Biochemist: The target is a STAS/SEC14 domain-containing protein from Catalimonadaceae.

Target sequence: MENTRIDWVQIDDADCLKFTFKDIFTHKEAMIASQEWKSSFQERVNNRFVVIFDAKAMKNYEPLARSVWQKTMTELKGQIESIWLVTDSKIIAAGAKIMSVFTSFNIKTVSAEENIILKKNSMAA

Starting minibinder: NPNRVPTPAEVRQLGELLASTAPEVTTVDQIDRLLEVARDIYPELPPALRRQIEALKARLERMRAQ

The two are predicted to dock like this:
Amino acid sequence: MENTRIDWVQIDDADCLKFTFKDIFTHKEAMIASQEWKSSFQERVNNRFVVIFDAKAMKNYEPLARSVWQKTMTELKGQIESIWLVTDSKIIAAGAKIMSVFTSFNIKTVSAEENIILKKNSMAA
Amino acid sequence: NPNRVPTPAEVRQLGELLASTAPEVTTVDQIDRLLEVARDIYPELPPALRRQIEALKARLERMRAQ
Repeated sequence: MENTRIDWVQIDDADCLKFTFKDIFTHKEAMIASQEWKSSFQERVNNRFVVIFDAKAMKNYEPLARSVWQKTMTELKGQIESIWLVTDSKIIAAGAKIMSVFTSFNIKTVSAEENIILKKNSMAA
Repeated sequence: NPNRVPTPAEVRQLGELLASTAPEVTTVDQIDRLLEVARDIYPELPPALRRQIEALKARLERMRAQ
């Protein structure tokens, strides 16, 4: 993929699947990235993971890419612990909230990756 | 800058996403979450989309009255 990177990263001792978007998120890249996302989760089917969308360098997306991504988030919601969006753009953040409307979770937005805070489980639960 | 003025292209793209999602929402929670997003950017929306948002608000009020 030319404009999309997928990496496993550690934040606060949690395994996070990180997508880094750059320039244009195309339908073709969304199809490939969606397959890699599903495969990565299938390898550890009993685990839930924090997901990071790093959109600091994202300029745009194709409508079909957004559609694929929205469906993938909904399909995989059972293995998603939380989603963090890294962006300075109020508009990108608003779009992500709309894309998650059919899920039971909200996407959390921060301006930089280092502002992600993953607390250990609340023992009161 | 999280408070910068959005460009016309950004507003158009978000408006298209709102317009395509609004017919698909069916529950009170889904509608409420969509209206939260629309409220944050309402002054920047074109008049036609503002009317769609008002219709969605009216729909939510009818659903809550049941």

Structural biologist: Every structure and outcome here comes from a computational prediction, with nothing measured in an assay.

Biochemist: What does R33E do in the binder's second helix?

Structural biologist: R33 hydrogen-bonds to the target's N106 and the backbone of S100, V101, T103 and F105. Computed binding goes down sharply. Glutamate only rests against target V101, probably because it cannot donate hydrogen bonds to backbone carbonyls as arginine does.

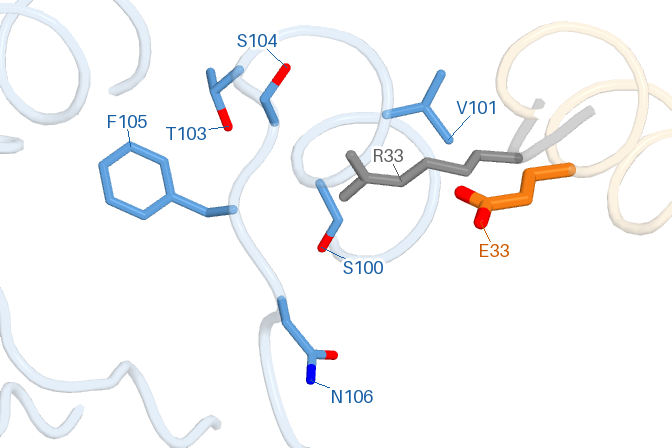
R33E beside target S100, V101 and T103 through N106, with the old side chain gray, the new orange and target residues blue. Each close-up shows one of several predicted models, with close polar atoms joined by dashes; the description keeps to bonds found in a majority of the models.

Biochemist: And Q13T, in the first helix?

Structural biologist: Q13 hydrogen-bonds to target N60 and the Y61 backbone. Predicted affinity is essentially unchanged. Threonine keeps the first bond and lies against Y61, which may offset losing the second. The starting design remains the incumbent.

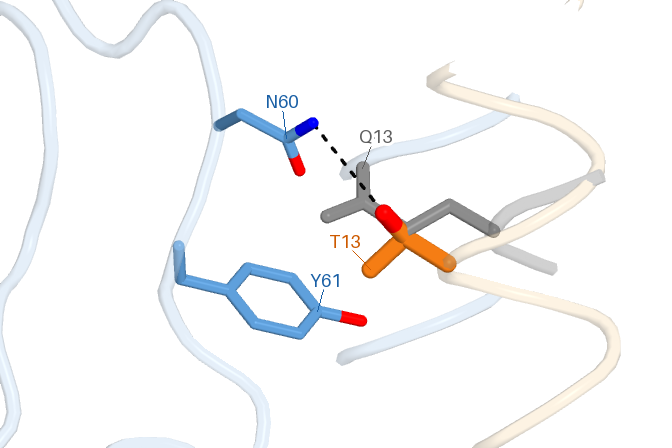
Q13T with target N60 and Y61.

Biochemist: What about E10P, early in that helix?

Structural biologist: E10 leans on target I91. Predicted affinity decreases greatly. Proline keeps that contact, but binder P6 loses I91, and binder V25 loses target V101 and F102. Those losses may outweigh new packing elsewhere.

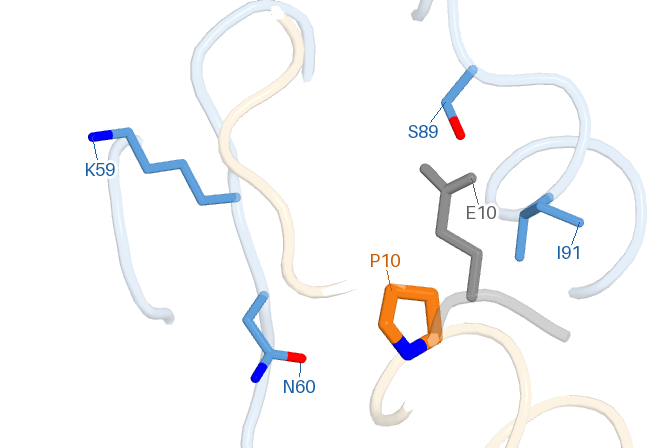
E10P with target K59, N60, S89 and I91.

Biochemist: How does L34H fare in the second helix?

Structural biologist: L34 sits against target I98. This variant is expected to be a much weaker binder. It cannot be placed reliably on the target; a polar ring plausibly suits this hydrophobic spot poorly.

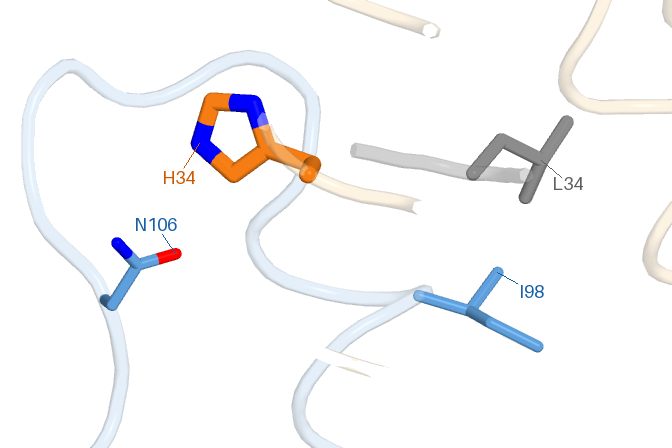
L34H overlaid on the earlier pose, with target I98 and N106.

Biochemist: What happens with V11E+Y42E, one substitution in each helix?

Structural biologist: Neither original residue touches the target consistently. Computed binding goes up, making this the incumbent. E11 grazes target I91 and E42 makes no steady contact, while binder E10 gains a hydrogen bond to target S89 and packing against I92. The benefit may be indirect, and neither substitution can be credited alone.

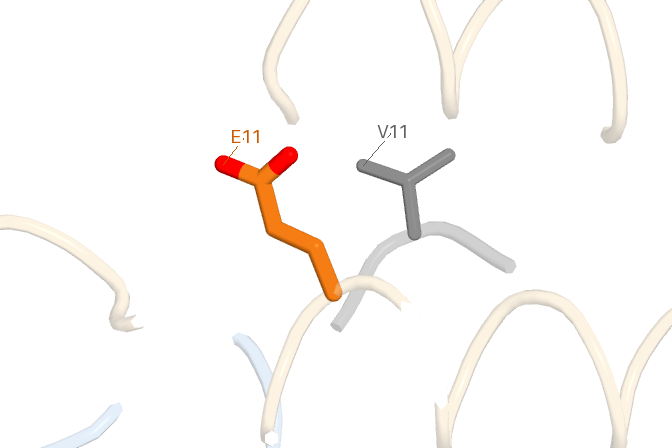
V11E, with no target residue near enough to draw.

Biochemist: On that background, what does E10R do?

Structural biologist: E10 now contacts target S89, I91 and I92. Predicted affinity holds about level, and the incumbent stays. Arginine retains both isoleucine contacts and trades the S89 bond for bonds to the target's M58 and K59 backbone, apparently an even exchange.

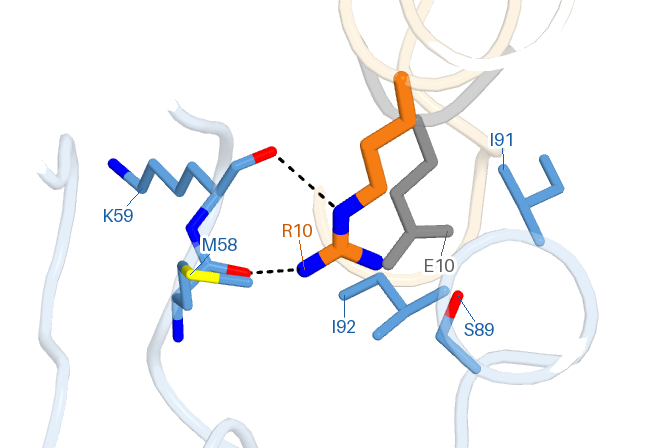
E10R with target M58, K59, S89, I91 and I92.

Biochemist: And E10T+L14Y, both in the first helix?

Structural biologist: E10 has those same partners, and L14 touches target I91. Computed binding goes down steeply. Both new residues reach I91, but the S89 and I92 contacts vanish, as does binder Q13's hold on target Y61. Threonine may be too short or tyrosine too bulky; their effects are inseparable here.

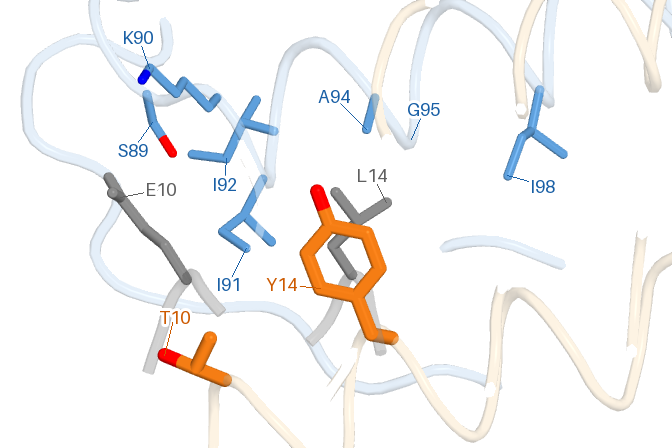
E10T+L14Y with target S89 through I92, A94, G95 and I98.

Biochemist: What comes of P2N+Q30S?

Structural biologist: P2, in the binder's opening loop, brushes target D88 and K90, while Q30, in the second helix, lies against target V101 and F102. Predicted affinity decreases sharply. Asparagine just skims D88, serine just skims V101, and binder D40 loses its salt bridge to target K97. Serine's shorter reach could matter, though either substitution may be responsible.

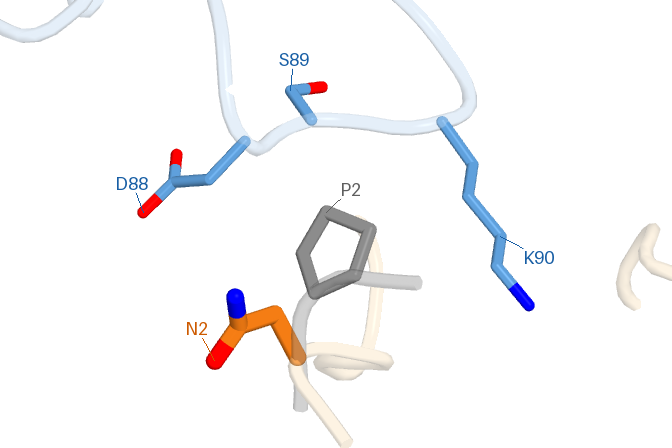
P2N with target D88, S89 and K90.

Biochemist: What about I41S, further along the second helix?

Structural biologist: I41 nestles against target A94 and I98. The variant is expected to be a far weaker binder. No dependable bound arrangement emerges, perhaps because small, polar serine cannot cover that nonpolar surface.

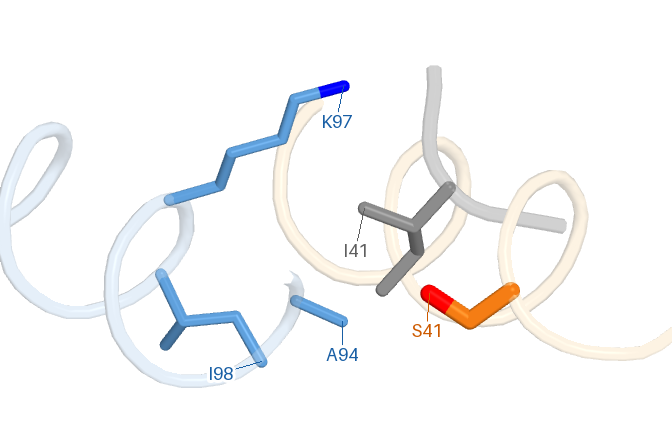
I41S with target A94, K97 and I98.

Biochemist: And L14S+L17F in the first helix?

Structural biologist: L14 meets target I91, and L17 fits against target R66, G95, I98 and M99. Computed binding goes down a long way, leaving the binder's placement uncertain. Serine may remove useful packing, phenylalanine may crowd the surface around G95, or both.

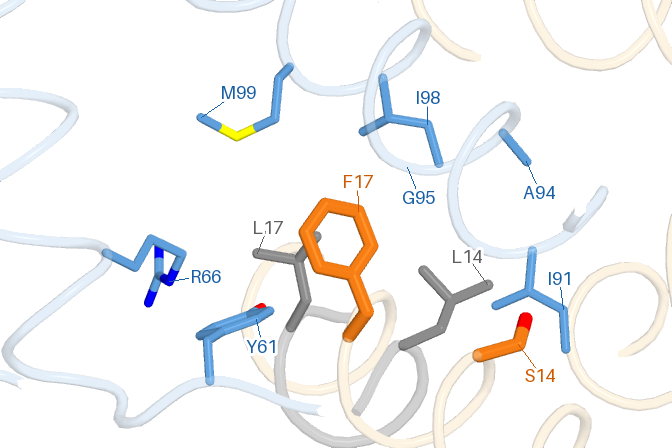
L14S+L17F with target residues including R66, I91, G95, I98 and M99.

Biochemist: What does D32E do in the second helix?

Structural biologist: D32 has no consistent target partner. Predicted affinity decreases greatly. Glutamate has none either, and scattered gains and losses elsewhere do not explain so large an effect.

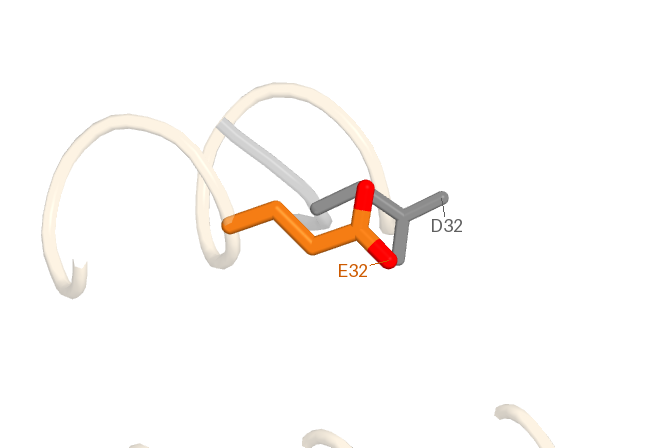
D32E, with the old binder overlaid on the new pose and no target residue close enough to show.

Biochemist: How does E10P fare on the current incumbent?

Structural biologist: E10 bonds to target S89 and touches I91 and I92. Predicted affinity increases, and this becomes the incumbent. The binder shifts: P10 meets target N60, the backbone of binder P8 hydrogen-bonds to N60, and binder E11 and Q13 settle against target I91 and P63, respectively. Since the same proline is harmful in the starting design, V11E+Y42E seems to make this arrangement accessible.

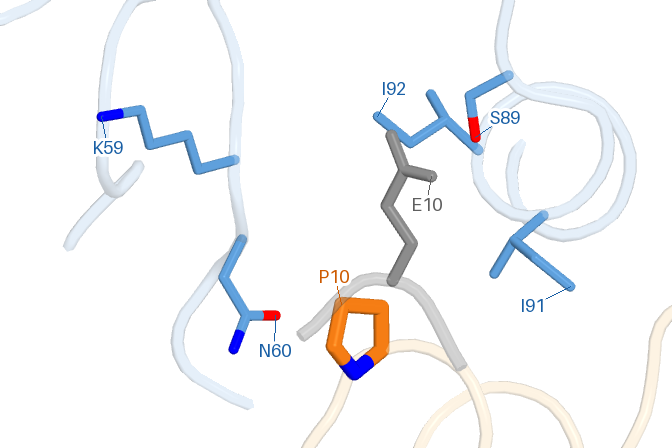
E10P with target K59, N60, S89, I91 and I92.

Biochemist: What about D40L in the second helix?

Structural biologist: D40 lightly touches target K97. Computed binding goes down heavily. Leucine contacts target K90 instead, and binder R33 loses its bonds to the target backbone at S100, V101 and T103. Removing a negative charge near two lysines may reposition the helix.

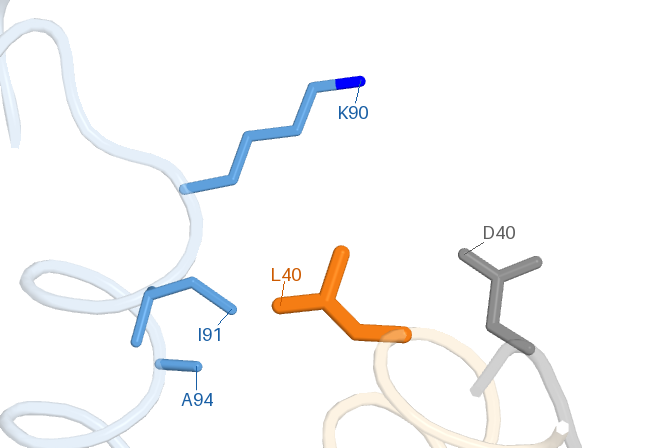
D40L, with the old binder overlaid on the new pose, beside target K90, I91 and A94.

Biochemist: And L34F?

Structural biologist: L34 rests on target I98 and V101. This variant is expected to be a weaker binder. Phenylalanine keeps both contacts, but binder R33 loses its bonds to target T103 and N106, and binder Q30 leaves V101. The larger ring probably displaces its neighbors.

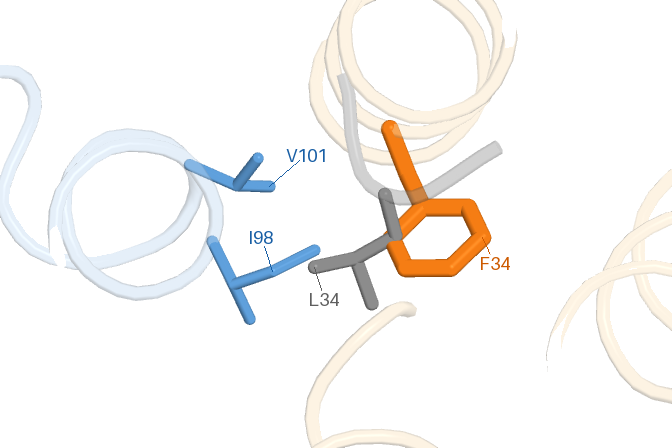
L34F with target I98 and V101.

Biochemist: What does R33E do in the shifted pose?

Structural biologist: R33 has its original hydrogen bonds plus another to the target's S100 side chain. Predicted affinity decreases. Glutamate again keeps only the packing against target V101, suggesting that both poses need a hydrogen-bond donor here.

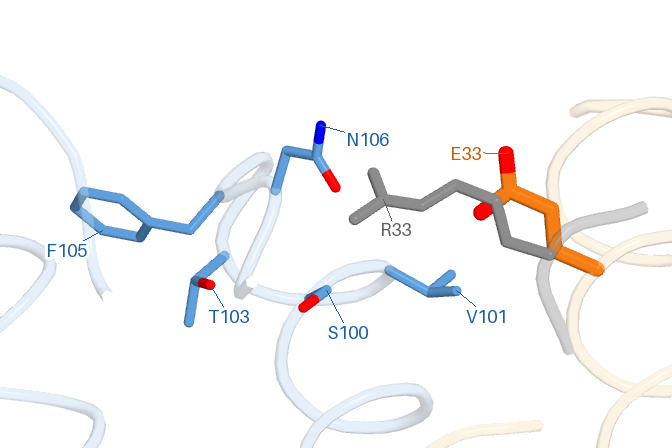
R33E with target S100, V101, T103, F105 and N106.

Biochemist: How about E24R, at the end of the first helix?

Structural biologist: E24 lies against target F102. Computed binding stays about the same, so the incumbent stands. Arginine makes the same contact, suggesting that the side chain's hydrocarbon portion matters more than its charge.

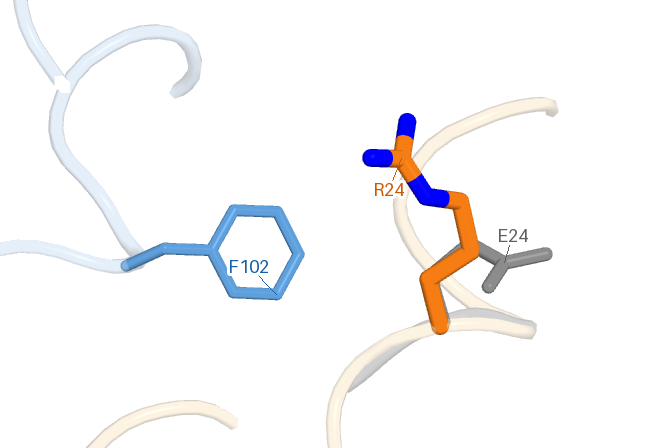
E24R with target F102.

Biochemist: And nearby A22I?

Structural biologist: A22 makes no lasting target contact. The variant is expected to be a stronger binder and becomes the incumbent. Isoleucine makes none either; binder D40 gains a salt bridge to target K97 while binder E44 loses one to target K90. Better packing within the binder is conceivable, but the contacts leave the gain unexplained.

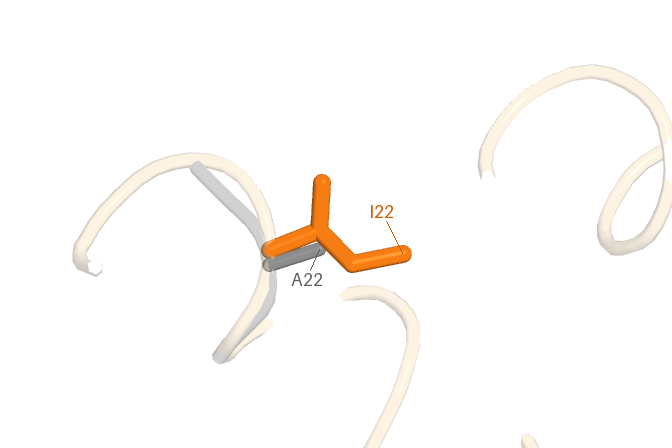
A22I, with no target residue within drawing range.

Biochemist: What happens with R33V?

Structural biologist: R33 still bonds to target S100, V101, T103, F105 and N106. Computed binding goes down drastically. Valine touches target K97 and V101, and binder E36 gains a salt bridge to K97, but these apparently cannot replace arginine's hydrogen bonds.

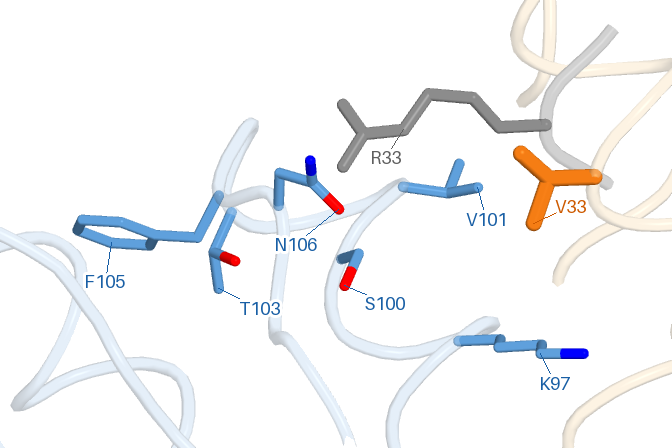
R33V with target K97, S100, V101, T103, F105 and N106.

Biochemist: And L18N, in the first helix?

Structural biologist: L18 presses against target I98. Predicted affinity decreases steeply, with no trustworthy pose for the complex. A polar amide is probably a poor partner for that hydrophobic side chain.

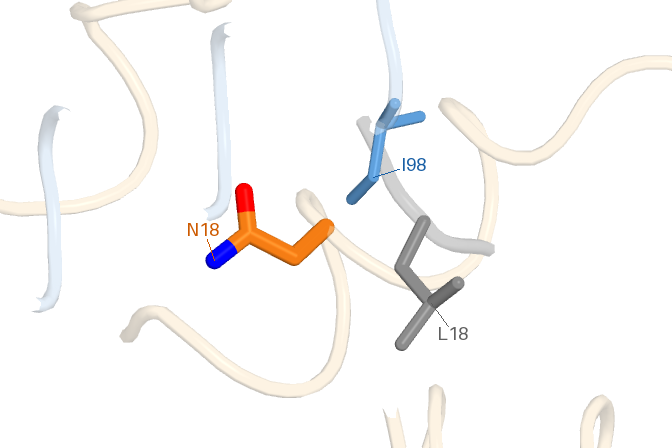
L18N overlaid on the earlier pose, with target I98.

Biochemist: Which design is best overall?

Structural biologist: The one carrying E10P+V11E+A22I+Y42E, which is expected to be a far stronger binder than the start.

Final sequence: NPNRVPTPAPERQLGELLASTIPEVTTVDQIDRLLEVARDIEPELPPALRRQIEALKARLERMRAQ

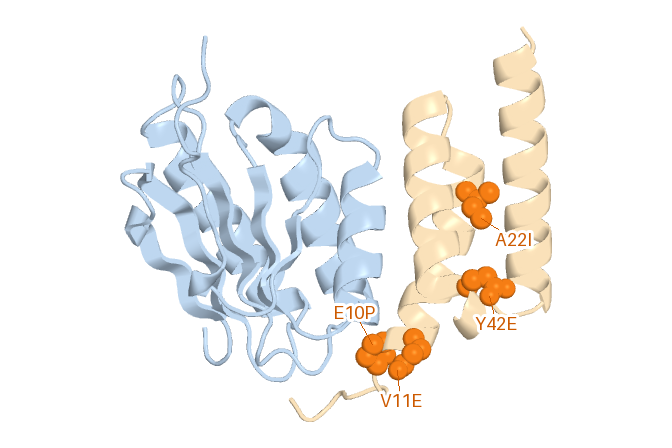
The final complex, with the target pale blue, the binder pale orange and the substituted side chains as orange spheres.

Biochemist: So what does this target want from a binder?

Structural biologist: The predictions favor an aliphatic face against the target helix bearing I91, A94, G95, I98 and V101. That means keeping binder L14, L17, L18, L34 and V37, along with nearby I41, while binder T21, E24, V25 and Q30 surround target F102. They also favor arginine at binder position 33, donating hydrogen bonds where that target helix ends, and aspartate at 40 near target K97. Binder position 13 accepts glutamine or threonine to bond with target N60, and proline at 10 helps once V11E+Y42E is present.

They disfavor polar or bulky aromatic replacements on the aliphatic face, glutamate or valine at 33, and leucine at 40. Position 24 tolerates either charge, but positions without steady target contacts, such as 22 and 32, cannot be assumed neutral.